Antibody Fv substitutions at the surface of Immunity protein 53

The Fv covers a mixed surface on bacterial Immunity protein 53: an acidic turn, a neighbouring polar loop with accessible backbone groups, and a helix face bearing a tryptophan.

Target sequence: MWIPISLKKLENLILSGELELEDELLNFWNLIKIEPRKWQEEEYGDEGGGFWVVAIFGNEVIYYNDIEDGFNISEYKTYGQIREYHCSQSELNWTVIGLYERIKIKN

Starting Fv: VH: QVQLVQSGAEVKKPGASVKVSCKAFGYTDDGNHSHWVRQAPGQGLEWVGWIKLKIIHSRYAQKFQGRVTMTRDTSISTAYMELSRLRSDDTAVYYCARRTKDGTQALDSWGQGTMVTVSS VL: DIQMTQSPSSVSASVGDRVTIACQASQYIFFFFNWYQQRPGKAPQLLIYAMSKLQSGVPSRFSGSGSGTDFTLTINSLQPEDFATYYCQQRLNSPLTFGGGTKLEIK

In silico complex, binder last:
Amino acid sequence: MWIPISLKKLENLILSGELELEDELLNFWNLIKIEPRKWQEEEYGDEGGGFWVVAIFGNEVIYYNDIEDGFNISEYKTYGQIREYHCSQSELNWTVIGLYERIKIKN
Amino acid sequence: QVQLVQSGAEVKKPGASVKVSCKAFGYTDDGNHSHWVRQAPGQGLEWVGWIKLKIIHSRYAQKFQGRVTMTRDTSISTAYMELSRLRSDDTAVYYCARRTKDGTQALDSWGQGTMVTVSS
Amino acid sequence: DIQMTQSPSSVSASVGDRVTIACQASQYIFFFFNWYQQRPGKAPQLLIYAMSKLQSGVPSRFSGSGSGTDFTLTINSLQPEDFATYYCQQRLNSPLTFGGGTKLEIK
Repeated sequence: MWIPISLKKLENLILSGELELEDELLNFWNLIKIEPRKWQEEEYGDEGGGFWVVAIFGNEVIYYNDIEDGFNISEYKTYGQIREYHCSQSELNWTVIGLYERIKIKN
Repeated sequence: QVQLVQSGAEVKKPGASVKVSCKAFGYTDDGNHSHWVRQAPGQGLEWVGWIKLKIIHSRYAQKFQGRVTMTRDTSISTAYMELSRLRSDDTAVYYCARRTKDGTQALDSWGQGTMVTVSS
Repeated sequence: DIQMTQSPSSVSASVGDRVTIACQASQYIFFFFNWYQQRPGKAPQLLIYAMSKLQSGVPSRFSGSGSGTDFTLTINSLQPEDFATYYCQQRLNSPLTFGGGTKLEIK
């Protein structure tokens, strides 16, 4: 069993990532960010009460993986349920850039 | 600035176990994952697994599940990897590696490697 | 598992040449992608992280680019110390996987 990150520590990680964003990336983050909410993840997340989702855009979310200590991206079908377990150990700014670039490719 | 120093070469017989150590110098933050990667002679790199240094939690590649155990002793800044039921195709250099710099997504610090030879 | 297919497996080149090494992921991995350099008899060293970011101390003649599944390492004006084996690596999913390597040899 893993120990969930505290909301205070998560908010500090979010702030650190935000400070690294500029111009159109910062604007994108401000558009998609949400107050952190615990979503379910069946494979591993539910062992610690779910993972914190910090952003939503369309059918995609950015969440924090407490096991890997990093932010990740997942599609979702049902609000509140993370579909894709990923093991990125990336800080938030890199994850925001990743989502932004994928959206550009889909256009 | 951070140095990872590994234990010396080992020669083992099939069926035995080996335990490799990786001690960190010049870096005191033990909150990161310690990774293990191996390289058979003349071959590429293969990830074995990681262990969290602050809280014992580990993840292993499926092919090693049941044969590998990773542990750590934070009082001496040392991570360990033990591989049991050795066979000849476990002959490899075993590296420890860490992410030591904030903001990176990659293994930016590597030990010198430990040669493990499995021969009858 | 995410397969990383690296090409070519080896290349012969002269000092001063420009060399390009390719790596392809079996699925979209955003930029959770790194390049490592391994000199003979030495441990691997991080060269490029997050697809295109140079690790501290890496000369500017190295560059990385990519598109989420197809990644390229470019070395401009090869130097004698660049003759080594290069490995790509994905950092999206467990198990972490490396390409098969590209050995760069002096001609």

All structures and binding outcomes here are computer predictions, not measurements. Numbering is sequential along each chain rather than following an antibody scheme. Antibody residues are marked heavy-chain or light-chain, and all others are the target's. Each design is compared with the baseline, the best design so far.

1. Light-chain Phe31→Tyr, Leu92→Gln and Ser94→Tyr come together. The phenylalanine lies against Trp94, Ile97 and Gly98, the leucine rests on His86 and shares a backbone hydrogen bond with Cys87, and the serine grazes Cys87. The combination is predicted to diminish binding sharply. No reliable bound arrangement emerges, so contacts cannot explain why.

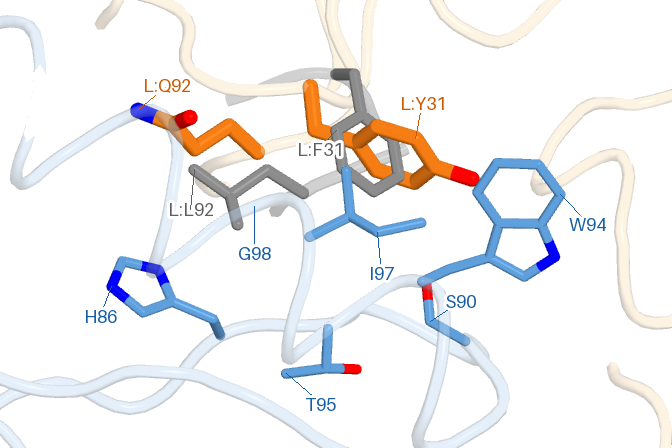
Light-chain Phe31→Tyr and Leu92→Gln near target His86, Trp94, Ile97 and Gly98, with old side chains gray, new ones orange and target residues blue. Only one of the repeated predictions is pictured each time, with dashes for its possible hydrogen bonds; a bond that most other predictions lack is treated as absent in the text.

2. Heavy-chain Trp50→Asn joins light-chain Arg91→Tyr and Leu92→Thr. The tryptophan contacts Ile67 and Glu68, the arginine forms a salt bridge with Glu68 and hydrogen bonds with Cys87 and Gln89, and the leucine covers His86. Predicted binding is greatly diminished. The Fv cannot be placed with confidence, and no single substitution can be blamed.

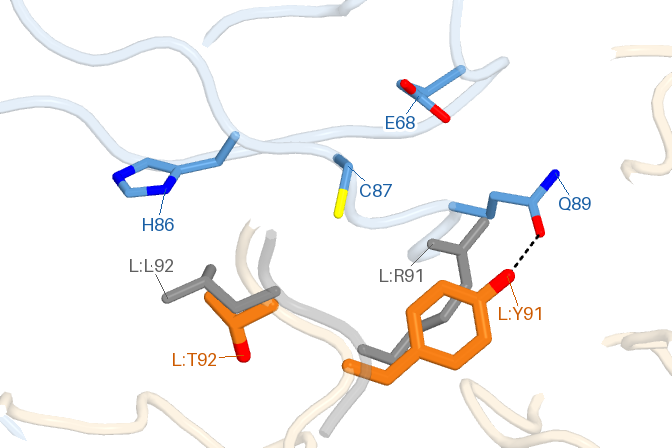
Light-chain Arg91→Tyr and Leu92→Thr beside target Glu68, His86, Cys87 and Gln89.

3. Heavy-chain Thr104→Phe enlarges a CDR-H3 residue with no consistent target contact. Predicted binding is essentially unchanged, and the starting Fv remains the baseline. The ring reaches Trp94, but heavy-chain Gln105 lets go of Ser90, so gain and loss may cancel.

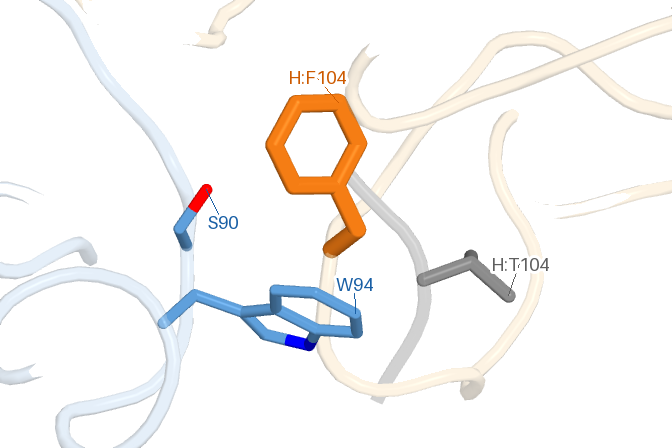
Heavy-chain Thr104→Phe with target Ser90 and Trp94.

4. Heavy-chain Asp102→Arg accompanies light-chain Arg91→Val and Asn93→Ser. The aspartate only brushes Glu91, the outgoing arginine engages Glu68, Cys87 and Gln89, and the asparagine hydrogen-bonds to His86. Together they are predicted to boost binding, and all three enter the baseline. The new arginine forms a salt bridge with Glu91, while the smaller light-chain residues give up their predecessors' bonds. Heavy-chain Gln105 now engages Cys87 and Gln89. Better charge pairing or extra room for CDR-H3 could explain the gain, though neither is isolated.

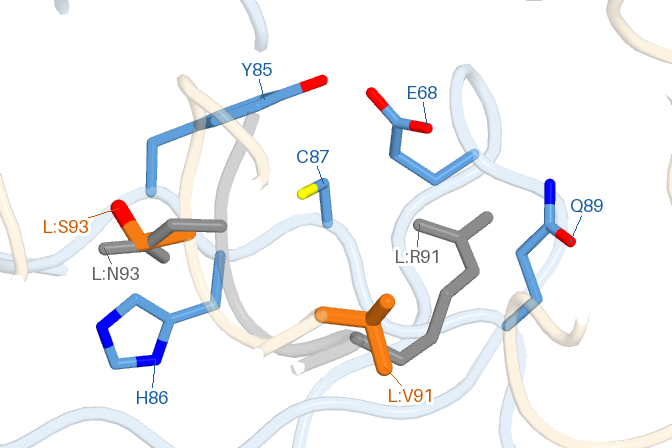
Light-chain Arg91→Val and Asn93→Ser near target Glu68, His86, Cys87 and Gln89.

5. Heavy-chain Arg102→Phe and Gln105→Ile replace the partner of Glu91 and the glutamine bonded to the Cys87 backbone. The pair is predicted to diminish binding. The phenylalanine finds no stable partner, and the isoleucine touches Gln89 without bonding to Cys87. Nonpolar side chains probably cannot make up for these lost polar interactions.

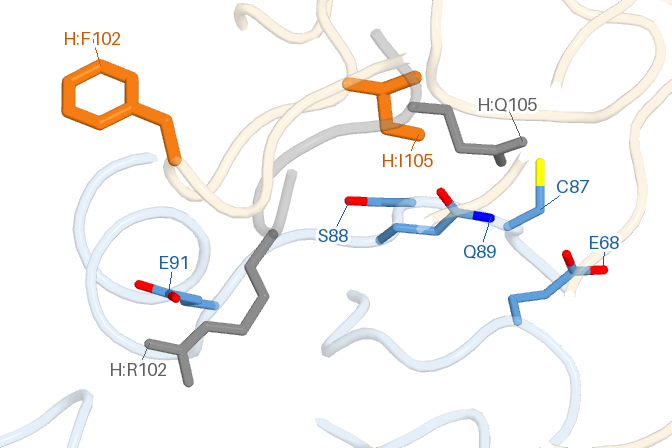
Heavy-chain Arg102→Phe and Gln105→Ile with target Cys87, Gln89 and Glu91.

6. Light-chain Phe30→Tyr and Ser94→Tyr alter a CDR-L1 ring lying on Ile73, Gly98 and Arg102 and a CDR-L3 serine at the edge of Cys87. Predicted binding gets a boost, and both are carried forward. Light-chain Tyr30 keeps the packing and adds hydrogen bonds to Glu60 and Arg102. Light-chain Tyr94 settles against Glu68, Tyr85 and Cys87 and hydrogen-bonds to Glu68. Both sites seem to suit a ring whose hydroxyl can reach a carboxylate, although their separate contributions are unknown.

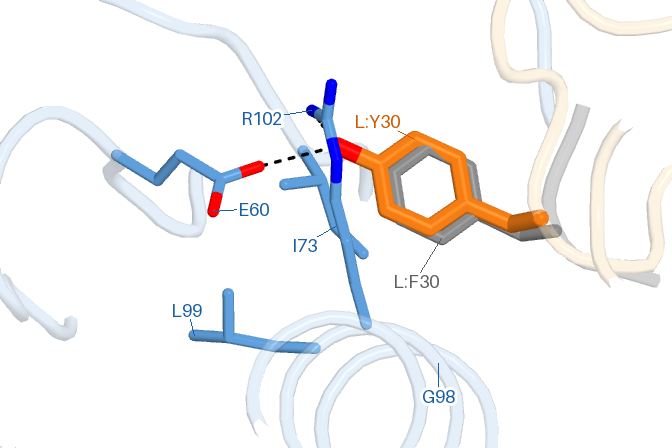
Light-chain Phe30→Tyr among target Glu60, Ile73, Gly98 and Arg102.

7. Light-chain Leu92→Asn changes the CDR-L3 residue resting on His86. This alone is predicted to diminish binding severely. The backbone bond to Cys87 survives, but the His86 packing disappears, suggesting that the leucine's nonpolar bulk matters in its own right.

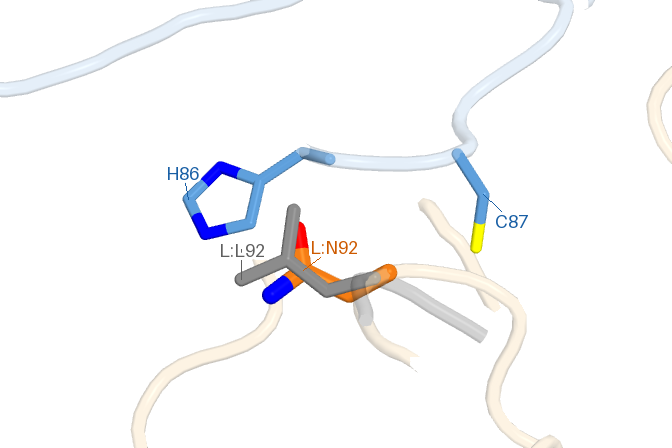
Light-chain Leu92→Asn beside target His86 and Cys87.

8. Heavy-chain His33→Asn is paired with light-chain Tyr30→Gln. The histidine only skims Ile67, Glu68 and Gln89, whereas the tyrosine engages Glu60, Ile73, Gly98 and Arg102. Modelled binding diminishes steeply. The asparagine hardly reaches Gln89, and the glutamine holds only Gly98. Losing the tyrosine ring is the likelier cause, though it is not tested alone.

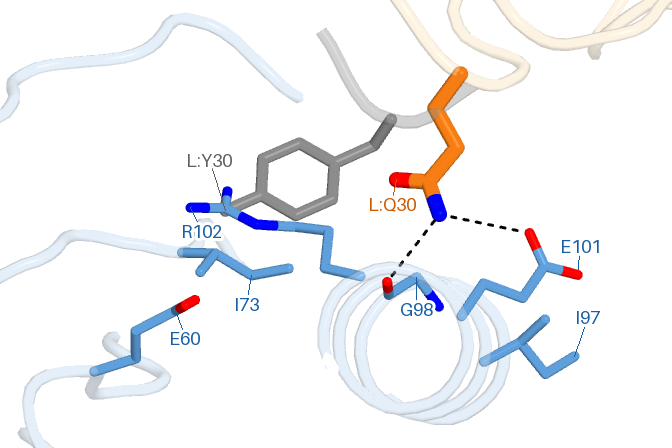
Light-chain Tyr30→Gln with target Glu60, Ile73, Gly98 and Arg102.

9. Heavy-chain Thr104→Phe returns, now in a baseline where the threonine lightly touches Gln89. It is predicted to boost binding and is kept. The ring lies on Trp94, and the residue's backbone hydrogen-bonds to the backbones of Ser88 and Gln89. Heavy-chain His33 also gains bonds to Ile67 and Glu68. The contrast with design 3 suggests that the intervening substitutions let CDR-H3 seat differently.

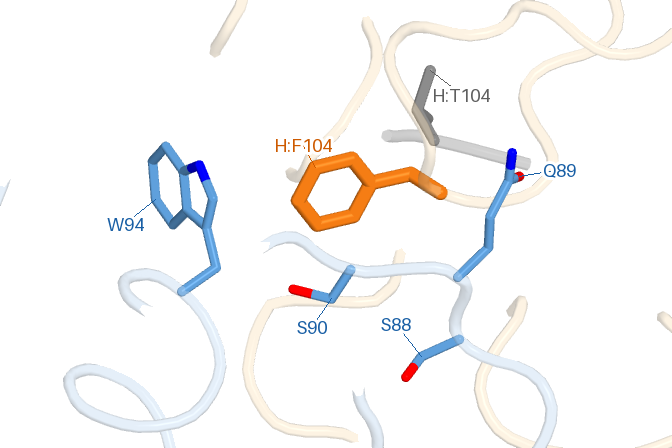
Heavy-chain Thr104→Phe near target Ser88, Gln89, Ser90 and Trp94.

10. Light-chain Phe32→Gly removes a CDR-L1 ring covering Ser88 and Ser90. Binding is predicted to diminish greatly. Glycine makes no lasting contact, and heavy-chain His33 and Trp50 lose their hold on Ile67. A cavity or a more flexible loop may unsettle the wider interface.

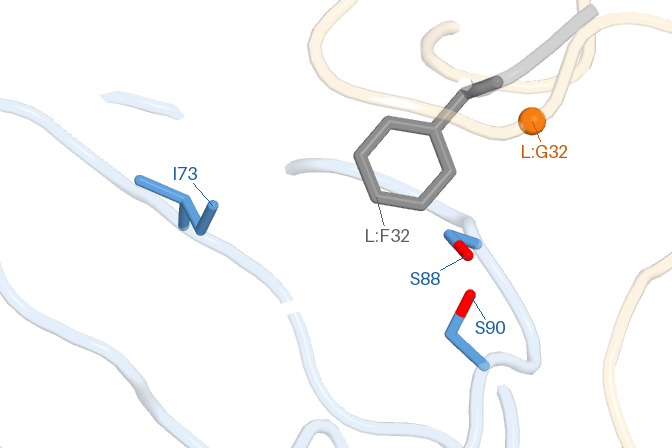
Light-chain Phe32→Gly with target Ile73, Ser88 and Ser90.

11. Light-chain Tyr28→Asn, Tyr30→Asn and Tyr94→Phe replace three tyrosines. The first leans on Arg102 and Ile105, the second bonds to Glu60 and Arg102, and the third bonds to Glu68. The set is predicted to diminish binding drastically. Lost rings and hydroxyls are plausible causes, but there is no dependable structure to check.

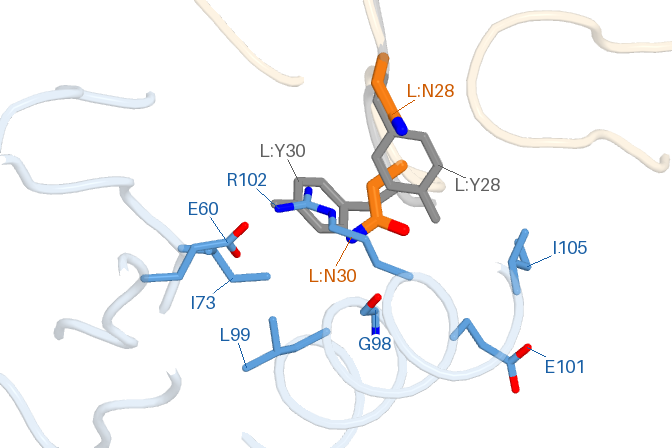
Light-chain Tyr28→Asn and Tyr30→Asn near target Glu60, Ile73, Arg102 and Ile105.

12. Heavy-chain Arg99→His, Phe104→Tyr and Gln105→Asn rework CDR-H3. The arginine forms salt bridges with Glu68 and Asp69, the phenylalanine contacts Ser88, Gln89 and Trp94, and the glutamine bonds to Glu68, Cys87 and Gln89. Computed binding diminishes. The histidine bonds only to Gln89, the tyrosine engages Trp94 without the backbone bonds, and the asparagine retains only Cys87. Reduced charge and reach probably thin the polar network.

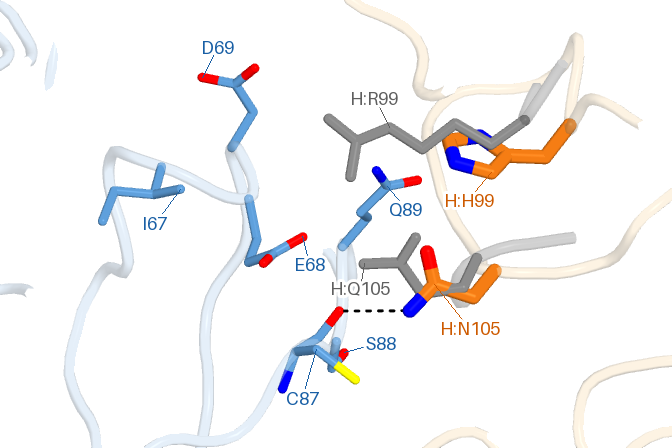
Heavy-chain Arg99→His and Gln105→Asn with target Glu68, Asp69, Cys87 and Gln89.

13. Heavy-chain Gly31→Asp, at a position just touching Asp69, comes with light-chain Leu92→Asn over His86. The design is predicted to diminish binding. The aspartate stays peripheral, while the His86 packing vanishes again and light-chain Tyr30 loses its Glu60 bond. This fits the role inferred for the leucine in design 7.

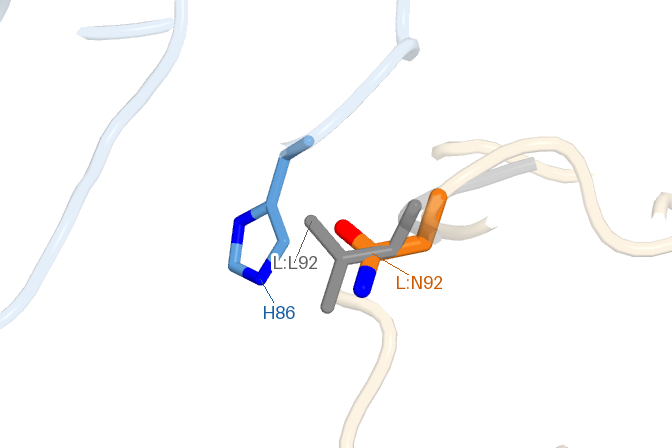
Light-chain Leu92→Asn beside target His86.

14. Heavy-chain Arg99→Ser shortens the side chain paired with Glu68 and Asp69. On its own, it is predicted to diminish binding. Serine has no persistent contact, and a regained salt bridge between heavy-chain Arg102 and Glu91 does not compensate. The acidic turn appears to favor a long, positive partner.

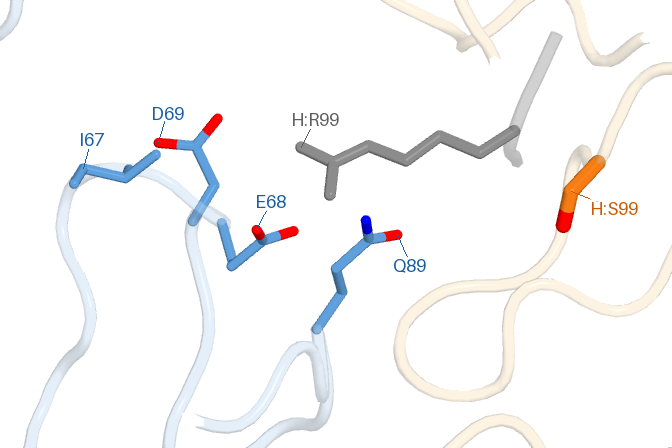
Heavy-chain Arg99→Ser near target Ile67, Glu68, Asp69 and Gln89.

15. Heavy-chain Phe104→Leu exchanges the ring on Trp94 for a branched side chain. The prediction is diminished binding. Leucine touches Ser90 instead and lacks the backbone bonds to Ser88 and Gln89, so hydrophobicity alone seems insufficient here.

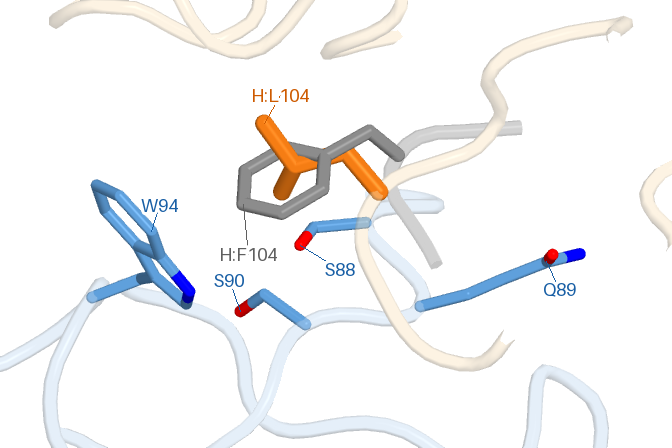
Heavy-chain Phe104→Leu with target Ser88, Gln89, Ser90 and Trp94.

16. Heavy-chain Lys52→Ile is combined with light-chain Tyr94→Trp. The CDR-H2 lysine bonds to the Ile67 backbone and pairs with Asp69, while the tyrosine contacts Glu68, Tyr85 and Cys87. Predicted binding is strongly diminished. Isoleucine merely brushes Ile67, and tryptophan keeps Tyr85 and Cys87 but loses Glu68. Both remove polar links to the acidic turn, which likely explains the drop.

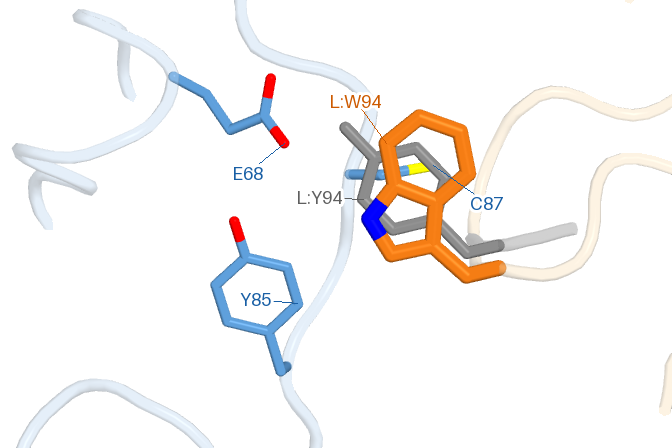
Light-chain Tyr94→Trp beside target Glu68, Tyr85 and Cys87.

17. Heavy-chain Phe104→Tyr and Gln105→Asn join light-chain Tyr94→Ile. Between them, the old residues contact Glu68, Tyr85, Cys87 through Gln89, and Trp94. These substitutions are predicted to diminish binding by a wide margin. Both heavy-chain replacements make only glancing contact, and the isoleucine keeps just Cys87. Loosening both chains' grip on the polar loop may be responsible.

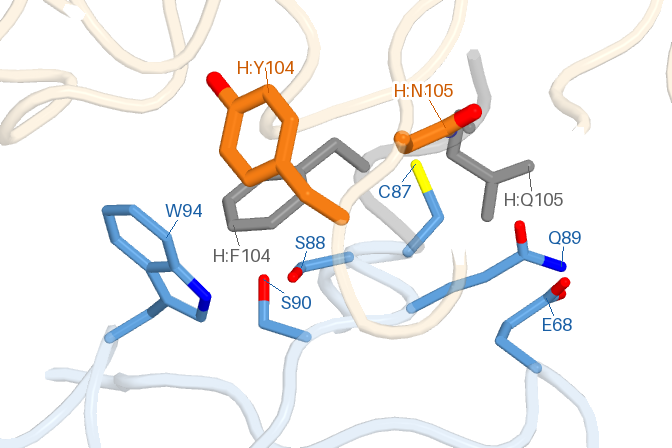
Heavy-chain Phe104→Tyr and Gln105→Asn near target Glu68, Cys87, Gln89 and Trp94.

Design 9 is the best overall, with predicted binding far above that of the starting Fv. It carries heavy-chain Asp102→Arg and Thr104→Phe, plus light-chain Phe30→Tyr, Arg91→Val, Asn93→Ser and Ser94→Tyr.

Final Fv: VH: QVQLVQSGAEVKKPGASVKVSCKAFGYTDDGNHSHWVRQAPGQGLEWVGWIKLKIIHSRYAQKFQGRVTMTRDTSISTAYMELSRLRSDDTAVYYCARRTKRGFQALDSWGQGTMVTVSS VL: DIQMTQSPSSVSASVGDRVTIACQASQYIYFFFNWYQQRPGKAPQLLIYAMSKLQSGVPSRFSGSGSGTDFTLTINSLQPEDFATYYCQQVLSYPLTFGGGTKLEIK

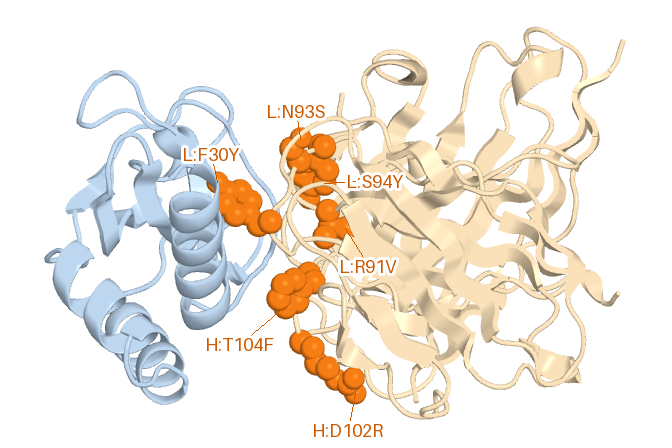
The whole final complex, with the target pale blue, the Fv pale orange and side chains that differ from the start as orange spheres.

At the target's acidic turn, Glu68 and Asp69, the predictions favor positive charge and hydrogen-bond donors: heavy-chain Arg99 and Lys52, and light-chain Tyr94. Along the loop from His86 to Ser90, they favor heavy-chain Gln105 for hydrogen bonding, with light-chain Leu92 and Phe32 providing nonpolar cover. On the helix they favor aromatic rings, notably heavy-chain Phe104 against Trp94 and light-chain Tyr30 against Gly98 and Arg102.

The evidence is cleanest for heavy-chain Arg99 and Phe104 and light-chain Leu92 and Phe32, whose positions are each varied alone, though the benefit of heavy-chain Phe104 depends on the surrounding sequence. The other preferences rest on combined substitutions. The predictions argue against shrinking the contacting rings, putting a small polar side chain over His86, or removing the heavy-chain positive charges that face the acidic turn.